Student: What surface does this 66-residue minibinder cover on its target, a putative membrane protein from Cytophagales?

The target sequence is MKKMTWNALLLACMFAAVSCNTSSDNDSKDAAEEQNEATFDDSNMEDDAEFAVAAADGGMMEVQLGELAQSKGSSQAVKDFGKMMADDHGKANTELKALAQQKNITLPTTLSDKSQKMYDDLSKKTGKDFDKDYMSHMVDDHKDDIDKFQKQADNGNDPDLKSWAANKVPTLKQHLEKAQSVRDAVK

The starting binder is QKIILDPKEFRAFLNTYFALYQELTDLKAELEAKGGGGDPELQRRIEELSEIVDFMRAVKVQNLNQ

Folding the sequences together gives this model.
Amino acid sequence: MKKMTWNALLLACMFAAVSCNTSSDNDSKDAAEEQNEATFDDSNMEDDAEFAVAAADGGMMEVQLGELAQSKGSSQAVKDFGKMMADDHGKANTELKALAQQKNITLPTTLSDKSQKMYDDLSKKTGKDFDKDYMSHMVDDHKDDIDKFQKQADNGNDPDLKSWAANKVPTLKQHLEKAQSVRDAVK
Amino acid sequence: QKIILDPKEFRAFLNTYFALYQELTDLKAELEAKGGGGDPELQRRIEELSEIVDFMRAVKVQNLNQ
Repeated sequence: MKKMTWNALLLACMFAAVSCNTSSDNDSKDAAEEQNEATFDDSNMEDDAEFAVAAADGGMMEVQLGELAQSKGSSQAVKDFGKMMADDHGKANTELKALAQQKNITLPTTLSDKSQKMYDDLSKKTGKDFDKDYMSHMVDDHKDDIDKFQKQADNGNDPDLKSWAANKVPTLKQHLEKAQSVRDAVK
Repeated sequence: QKIILDPKEFRAFLNTYFALYQELTDLKAELEAKGGGGDPELQRRIEELSEIVDFMRAVKVQNLNQ
């Protein structure tokens, strides 16, 4: 087996991917929202699509911050929490992509400017400062997520997205309780 | 060996990495839904993509402005 050929392919993929992504300055969340407004013109699905877009952006952010925490976390509890975020939200992202595809909902494929700024700000921190800020953000984000998912479960129009949101609330509450416990330990 | 990228290139690298990371997650979920085996082509795709993701994670990349 020629491992040099495989490594050359991997390097070419990196260069090709960097080239492709440098051509876009558009906020992916905004682009998805614009497309969905066109797709669901005066439909009762517009609010469901808005929920799905917000959930996708937040889910991508949770995965990316979770990966960051696994490498940069000072405390093992923070690293373990980061792994749980990457694993659980990664799985939820897969589920949401399948639902969105079934519903003809366009999702963002890269972080919104707001979510990107949060990642960038945390990536500059180290040690205990990283741990404190990451865990504080995770507590706040999960409080927001629980509220949004509960509102979708209660008030959404699409029965599959309502059911999916309702099914995620218990997990988000478990994440919040764990985040609060780890936050208090790293303070 | 660190690879130093300007902010735009650095963001593009991370966007590519996380897109592949999510694709790998999707493929693993697909394999699990099929009972964890019996699709050799899917298993091969997972192995190949996992190698790419692992390689990109190991590459030490630094934002020029950090």

Tutor: It covers a mostly helical surface. The binder's first helix runs across target residues Val63, Gln64 and Glu67, between a patch around Thr94 and another around Gln116. Its second helix meets the target's hydrophobic Leu10, Leu11 and Met14. All structures and outcomes here are computed predictions, plausible but unconfirmed by measurement.

Student: If the first trial changes binder Phe55 to Asp, what outcome would you anticipate?

Tutor: A predicted improvement. In the second helix, Phe55 rests against target Leu10, Leu11 and Met14, whereas Asp only grazes Trp6. The binder shifts, bringing its Phe18 against target Tyr119 and its Lys60 into a salt bridge with Glu67. Releasing the hydrophobic patch may allow a better fit elsewhere. Asp55 enters the working design, the baseline for each comparison.

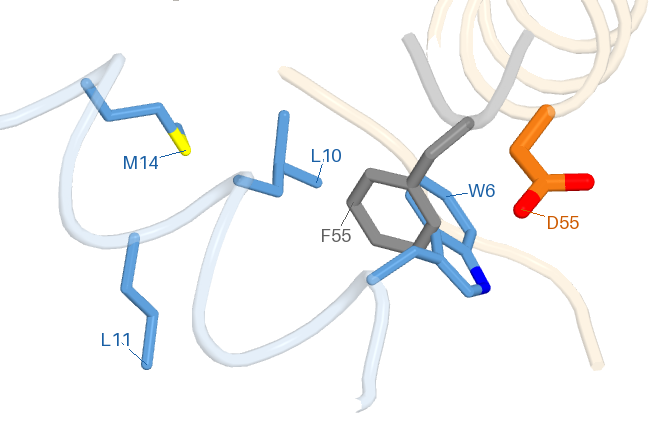
Binder Phe55 to Asp, with the old side chain gray, the new one orange, and target Trp6, Leu10, Leu11 and Met14 blue. Only one of the repeated predictions is pictured each time, with dashes for its possible hydrogen bonds; the text goes by what most predictions agree on, which may be fewer bonds.

Student: Does Glu48 to Tyr reduce the binder's hold on the target?

Tutor: Yes, the predicted hold is greatly reduced. Glu48, in the second helix, has no stable contact, and Tyr just brushes target Leu10. The binder moves and adds contacts with target Asn7, Leu11 and Phe15, but gives up both gains that came with Asp55. Glu48 stays.

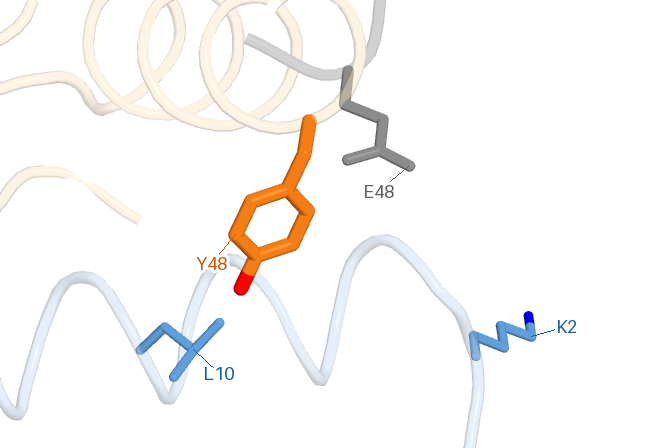
Binder Glu48 to Tyr, with target Lys2 and Leu10.

Student: Is binding better after Glu9 to Ile, or not?

Tutor: Not better; it is predicted to be far worse. Glu9, in the first helix, lies against target Met14, while Ile finds no lasting partner. The binder shifts and loses those same two contacts with target Tyr119 and Glu67, so Glu9 is retained.

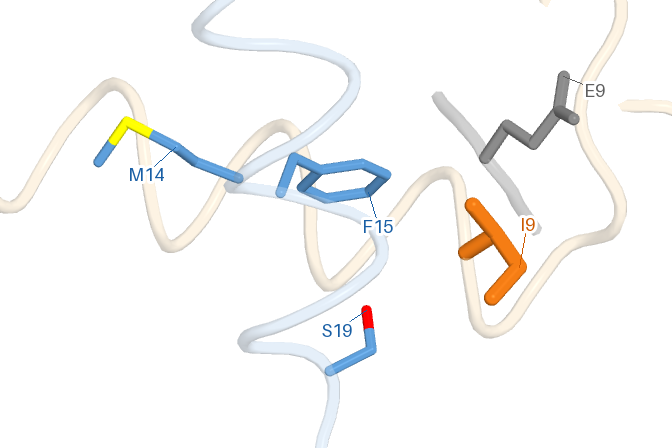
Binder Glu9 to Ile, with target Met14, Phe15 and Ser19.

Student: Is the binder improved by Glu48 to Arg together with Asp55 to Phe?

Tutor: It appears not; modelled binding worsens. Neither residue at position 48 engages the target steadily. Phe55 trades a faint touch on target Trp6 for packing against Leu10, and the shifted binder's Phe13 meets target Met14. The decline fits the earlier preference for Asp55, but Arg48 could contribute. Neither is kept.

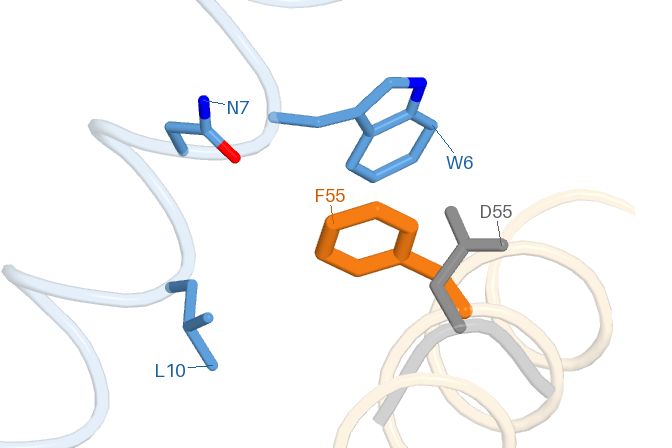
Binder Asp55 to Phe, with target Trp6, Asn7 and Leu10.

Student: How does Leu14 to Gln alter the interaction?

Tutor: The predicted interaction is enhanced. Leu14, in the first helix, hardly reaches target Tyr119. Gln packs against that ring and hydrogen-bonds to target Gln64 and Gln116, so its amide, both a donor and an acceptor, probably suits this polar spot. The binder resettles, gaining contacts with target Val18 and Asp113 while losing its Lys60 salt bridge. Gln14 joins the working design.

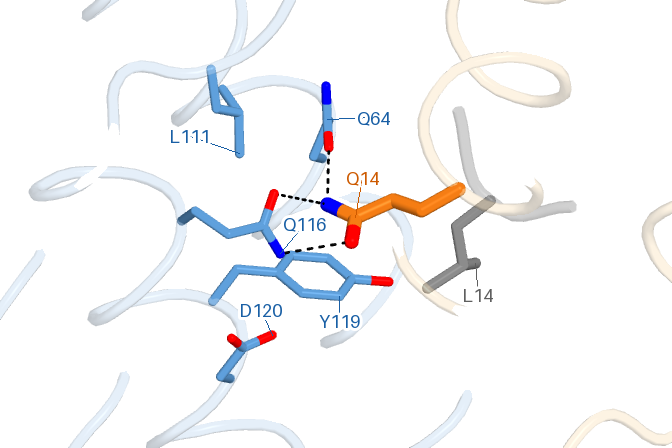
Binder Leu14 to Gln, with target Gln64, Gln116 and Tyr119.

Student: Give a verdict on Gln14 to Arg: tighter, looser or the same?

Tutor: Much looser, by prediction. Arg keeps both hydrogen bonds and the packing against target Tyr119, so its own contacts do not explain this. Its length or charge may displace the binder, which gains a contact with target Leu11 but loses packing against Met14 and Val18. Gln14 remains.

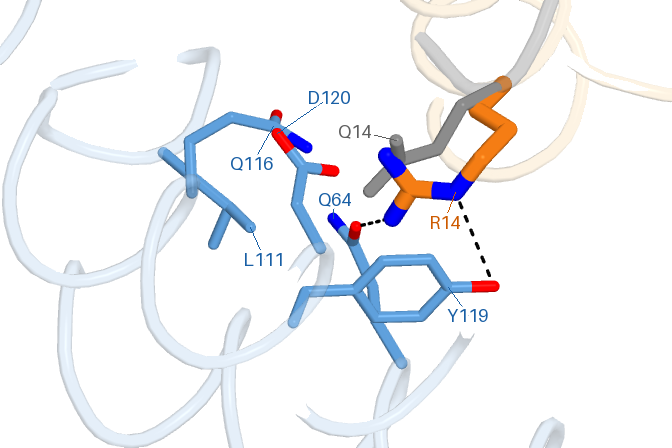
Binder Gln14 to Arg, with target Gln64, Gln116 and Tyr119.

Student: What would you anticipate from Thr25 to Val with Lys60 to Leu?

Tutor: An improvement in computed binding. In the first helix, Val25 sits against target Gly90 as Thr does. In the second, Lys60 now lacks a steady partner, and Leu skims target Tyr119. As the binder shifts, its Val61 and Leu64 meet target Ser71 and Leu68, its Arg11 switches from target Asp113 to Asp120, and packing against target Val18 disappears. Both mutations are carried forward, with neither credited alone.

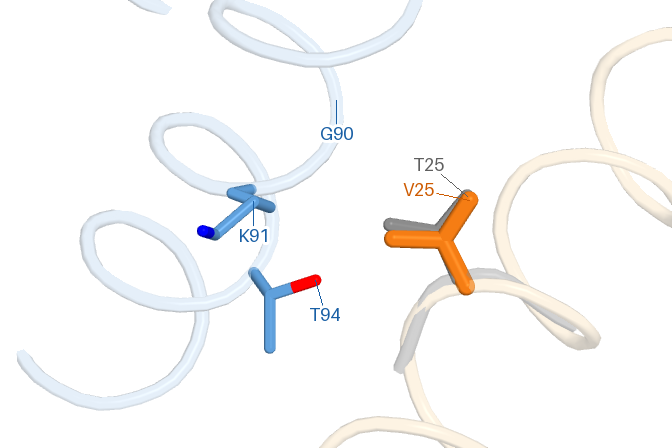
Binder Thr25 to Val, with target Gly90, Lys91 and Thr94.

Student: Does Thr16 to Ile weaken the hold?

Tutor: No, the expected hold is about the same. This first-helix position goes from no regular contact to a glancing one with target Ala12. Binder Arg11 switches back to target Asp113, and binder Val61 leaves Ser71, with little net effect. The working design keeps Thr16.

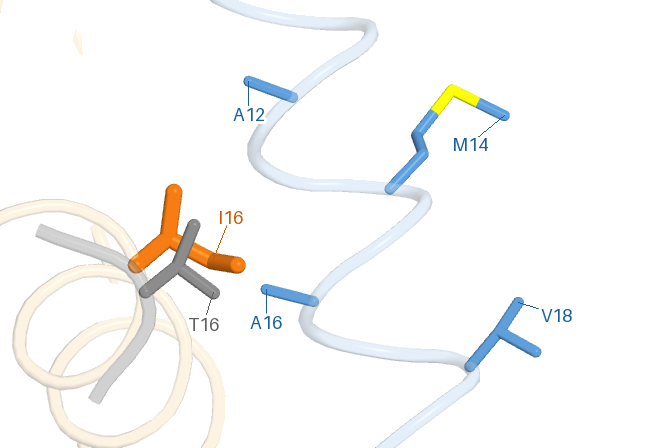
Binder Thr16 to Ile, with target Ala12, Met14, Ala16 and Val18.

Student: Is binding better after Tyr21 to Lys plus Asp55 to Phe?

Tutor: No, it is modelled as worse. Tyr21, in the first helix, covers target Val63 and Glu67. Lys forms a salt bridge with Glu67 but leaves Val63, while Phe55 packs against target Ala8 in place of a light touch on Asn7. Contacts with target Gly90, Asn93 and Asp120 also go. The new charge pair may not repay the lost ring, though either mutation could be responsible. Both are dropped.

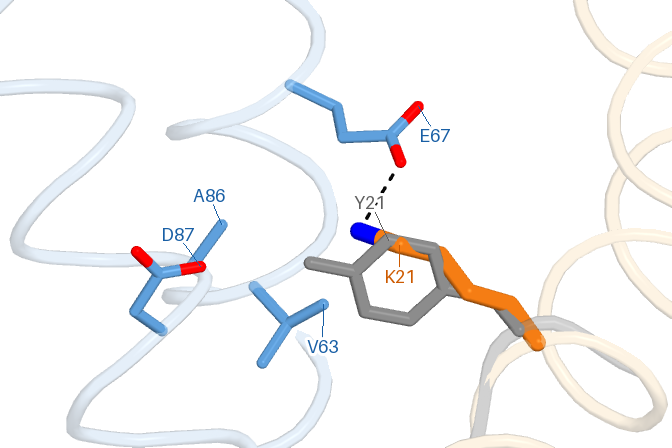
Binder Tyr21 to Lys, with target Val63 and Glu67.

Student: Do Lys8 to Met and Ile52 to Thr together improve the binder?

Tutor: It appears not; the prediction hardly changes. Lys8 in the first helix and Ile52 in the second only graze target Ser23 and Asn7, respectively. Their replacements make no steady contact, so there seems little to lose. Neither is adopted.

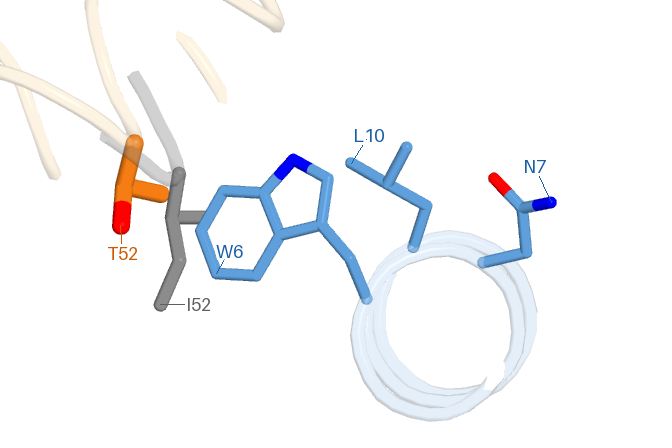
Binder Ile52 to Thr, with target Trp6, Asn7 and Leu10.

Student: State how Val25 to Met with Glu51 to Ala alters the interaction.

Tutor: The pair leaves the computed interaction essentially unaltered. The longer Met reaches target Asp87 as well as Gly90, while Ala51, in the second helix, gives up a marginal contact with target Asn7. The effects may be small or may cancel, and the working design stands.

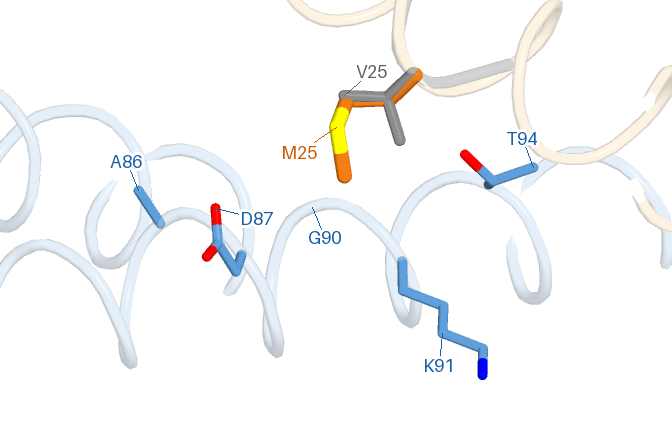
Binder Val25 to Met, with target Asp87 and Gly90.

Student: Is binding tighter, looser or the same with Arg11 to Asp?

Tutor: Far looser in the prediction. Arg11, in the first helix, lies along target Gln116 and forms a salt bridge with Asp120. The short, negative Asp does neither and may be repelled. Binder Gln14 also loses its bond to Gln116, and binder Phe10 and Tyr17 lose packing. Arg11 stays.

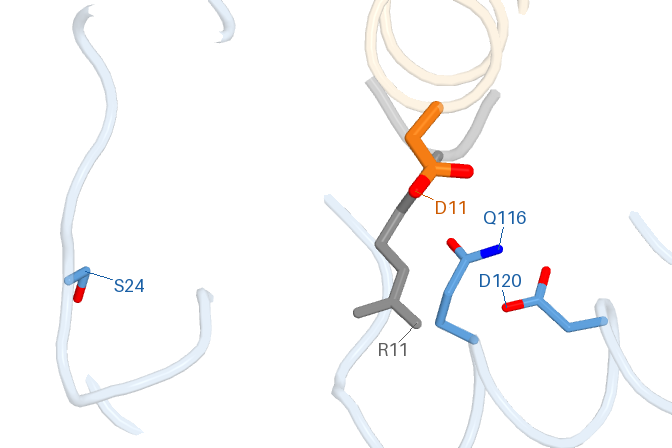
Binder Arg11 to Asp, with target Gln116 and Asp120.

Student: What outcome would you expect from Gln14 to Ile?

Tutor: A predicted decline. Ile still packs against target Tyr119, but its hydrocarbon side chain cannot hydrogen-bond to Gln64 or Gln116. Binder Phe10 and Val61 lose contacts too. As with Leu, packing alone seems to offer less than the amide, so Gln14 is kept.

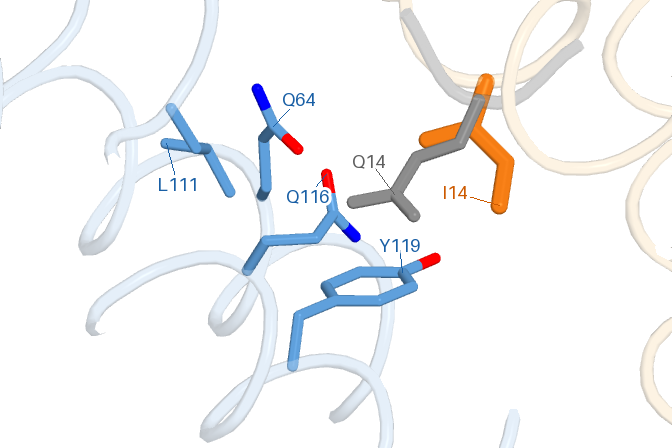
Binder Gln14 to Ile, with target Gln64, Gln116 and Tyr119.

Student: Does Arg11 to Pro reduce the hold?

Tutor: Yes, the modelled hold falls sharply. Pro loses the contacts with target Gln116 and Asp120, and may also disturb the helix. New contacts elsewhere, with target Phe15, Ala16 and Lys72, do not compensate. Taken with the Asp result, this suggests that the reach and positive charge of Arg11 matter, and it remains.

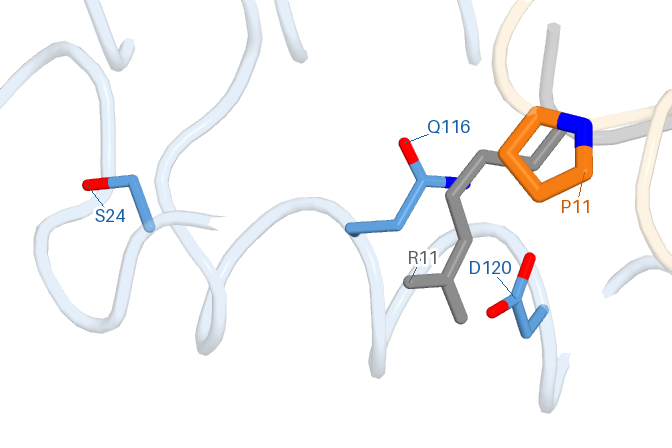
Binder Arg11 to Pro, with target Gln116 and Asp120.

Student: Is binding better after Phe18 to Ser, or not?

Tutor: It is predicted to be far worse. Phe18, midway along the first helix, spreads its ring over target Val63, Gln64 and Glu67. With Ser, the binder cannot be placed reliably, so its new contacts are unknown. Such a small side chain probably removes a central support. Phe18 stays.

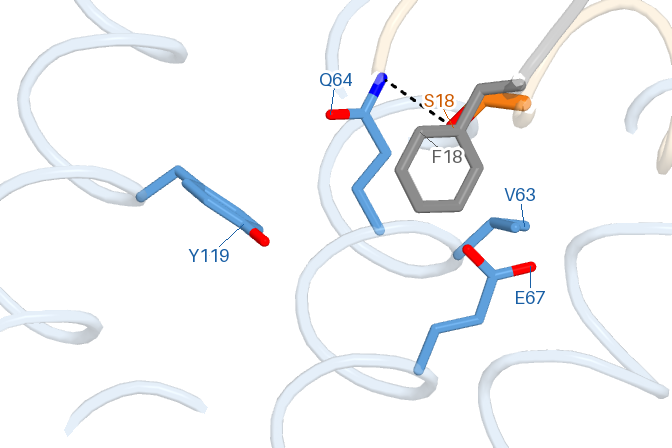
Binder Phe18 to Ser, with target Val63, Gln64 and Glu67.

Student: Is the binder improved by Phe18 to His?

Tutor: It appears not; computed binding worsens greatly. Of those three target residues, His retains only Gln64. The binder shifts, and its Phe10 leaves target Tyr119. A smaller, more polar ring seems unable to cover this surface, and the mutation is discarded.

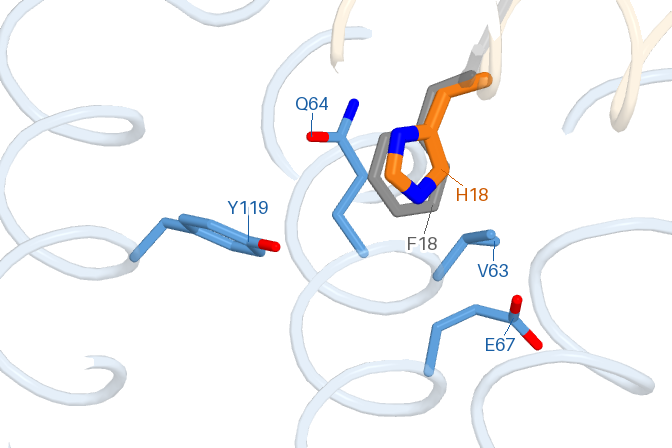
Binder Phe18 to His, with target Val63, Gln64, Glu67 and Tyr119.

Student: How does Ala12 to Glu in the binder alter the interaction?

Tutor: It leaves the predicted interaction much the same. Ala12, in the first helix, rests against target Phe15, while Glu has no consistent partner. That small contact seems dispensable, but with no gain, Ala12 stays.

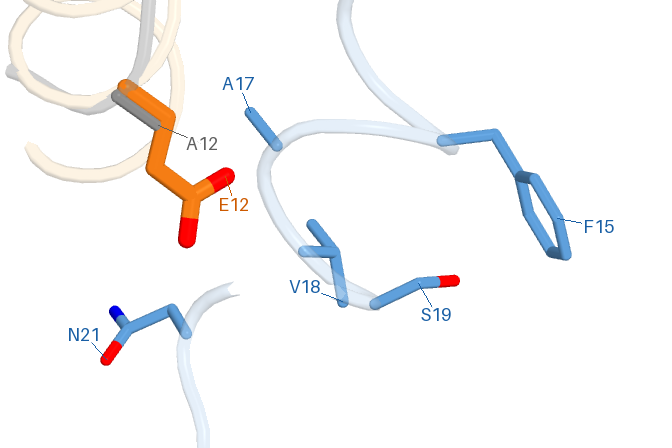
Binder Ala12 to Glu, with target Phe15, Val18 and Ser19.

Student: Which design is best overall?

Tutor: The one carrying Leu14 to Gln, Thr25 to Val, Phe55 to Asp and Lys60 to Leu, which is predicted to bind far better than the start, with a confidently modelled interface.

Its sequence is QKIILDPKEFRAFQNTYFALYQELVDLKAELEAKGGGGDPELQRRIEELSEIVDDMRAVLVQNLNQ

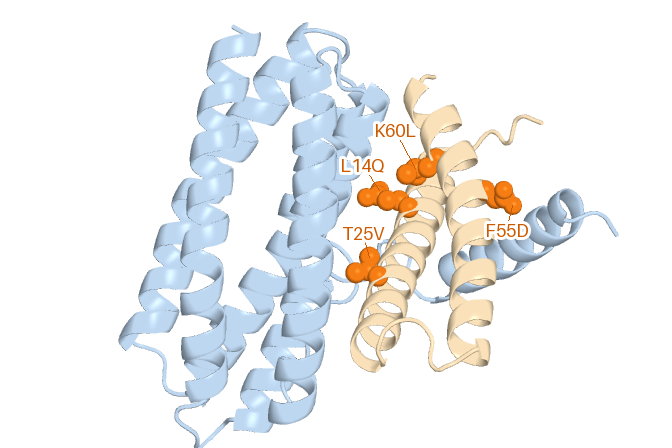
The whole final complex, with the target pale blue, the binder pale orange, and side chains that differ from the start as orange spheres.

Student: What does this target want from a binder?

Tutor: The predictions favor an interface carried by the binder's first helix: a long, positive Arg11 for target Asp120, a neutral amide at position 14 for target Gln64 and Gln116, and a large, nonpolar Phe18 over target Val63, Gln64 and Glu67.

Other contacts accompany these but are not tested singly. Binder Tyr17, Tyr21 and Arg57 surround target Glu67, binder Gln22 hydrogen-bonds to target Asn93 and Thr94, and binder Asp26 pairs with target Lys97. The predictions also favor Val25 with Leu60, and Asp over Phe at binder position 55.

They argue against replacing Arg11 with Asp or Pro, putting a hydrocarbon side chain or Arg at position 14, or making Phe18 smaller and more polar. Nor do they reward added hydrophobic bulk near the target's N-terminal helix, as with binder Ile9 or Tyr48, which appears to unsettle the fit elsewhere.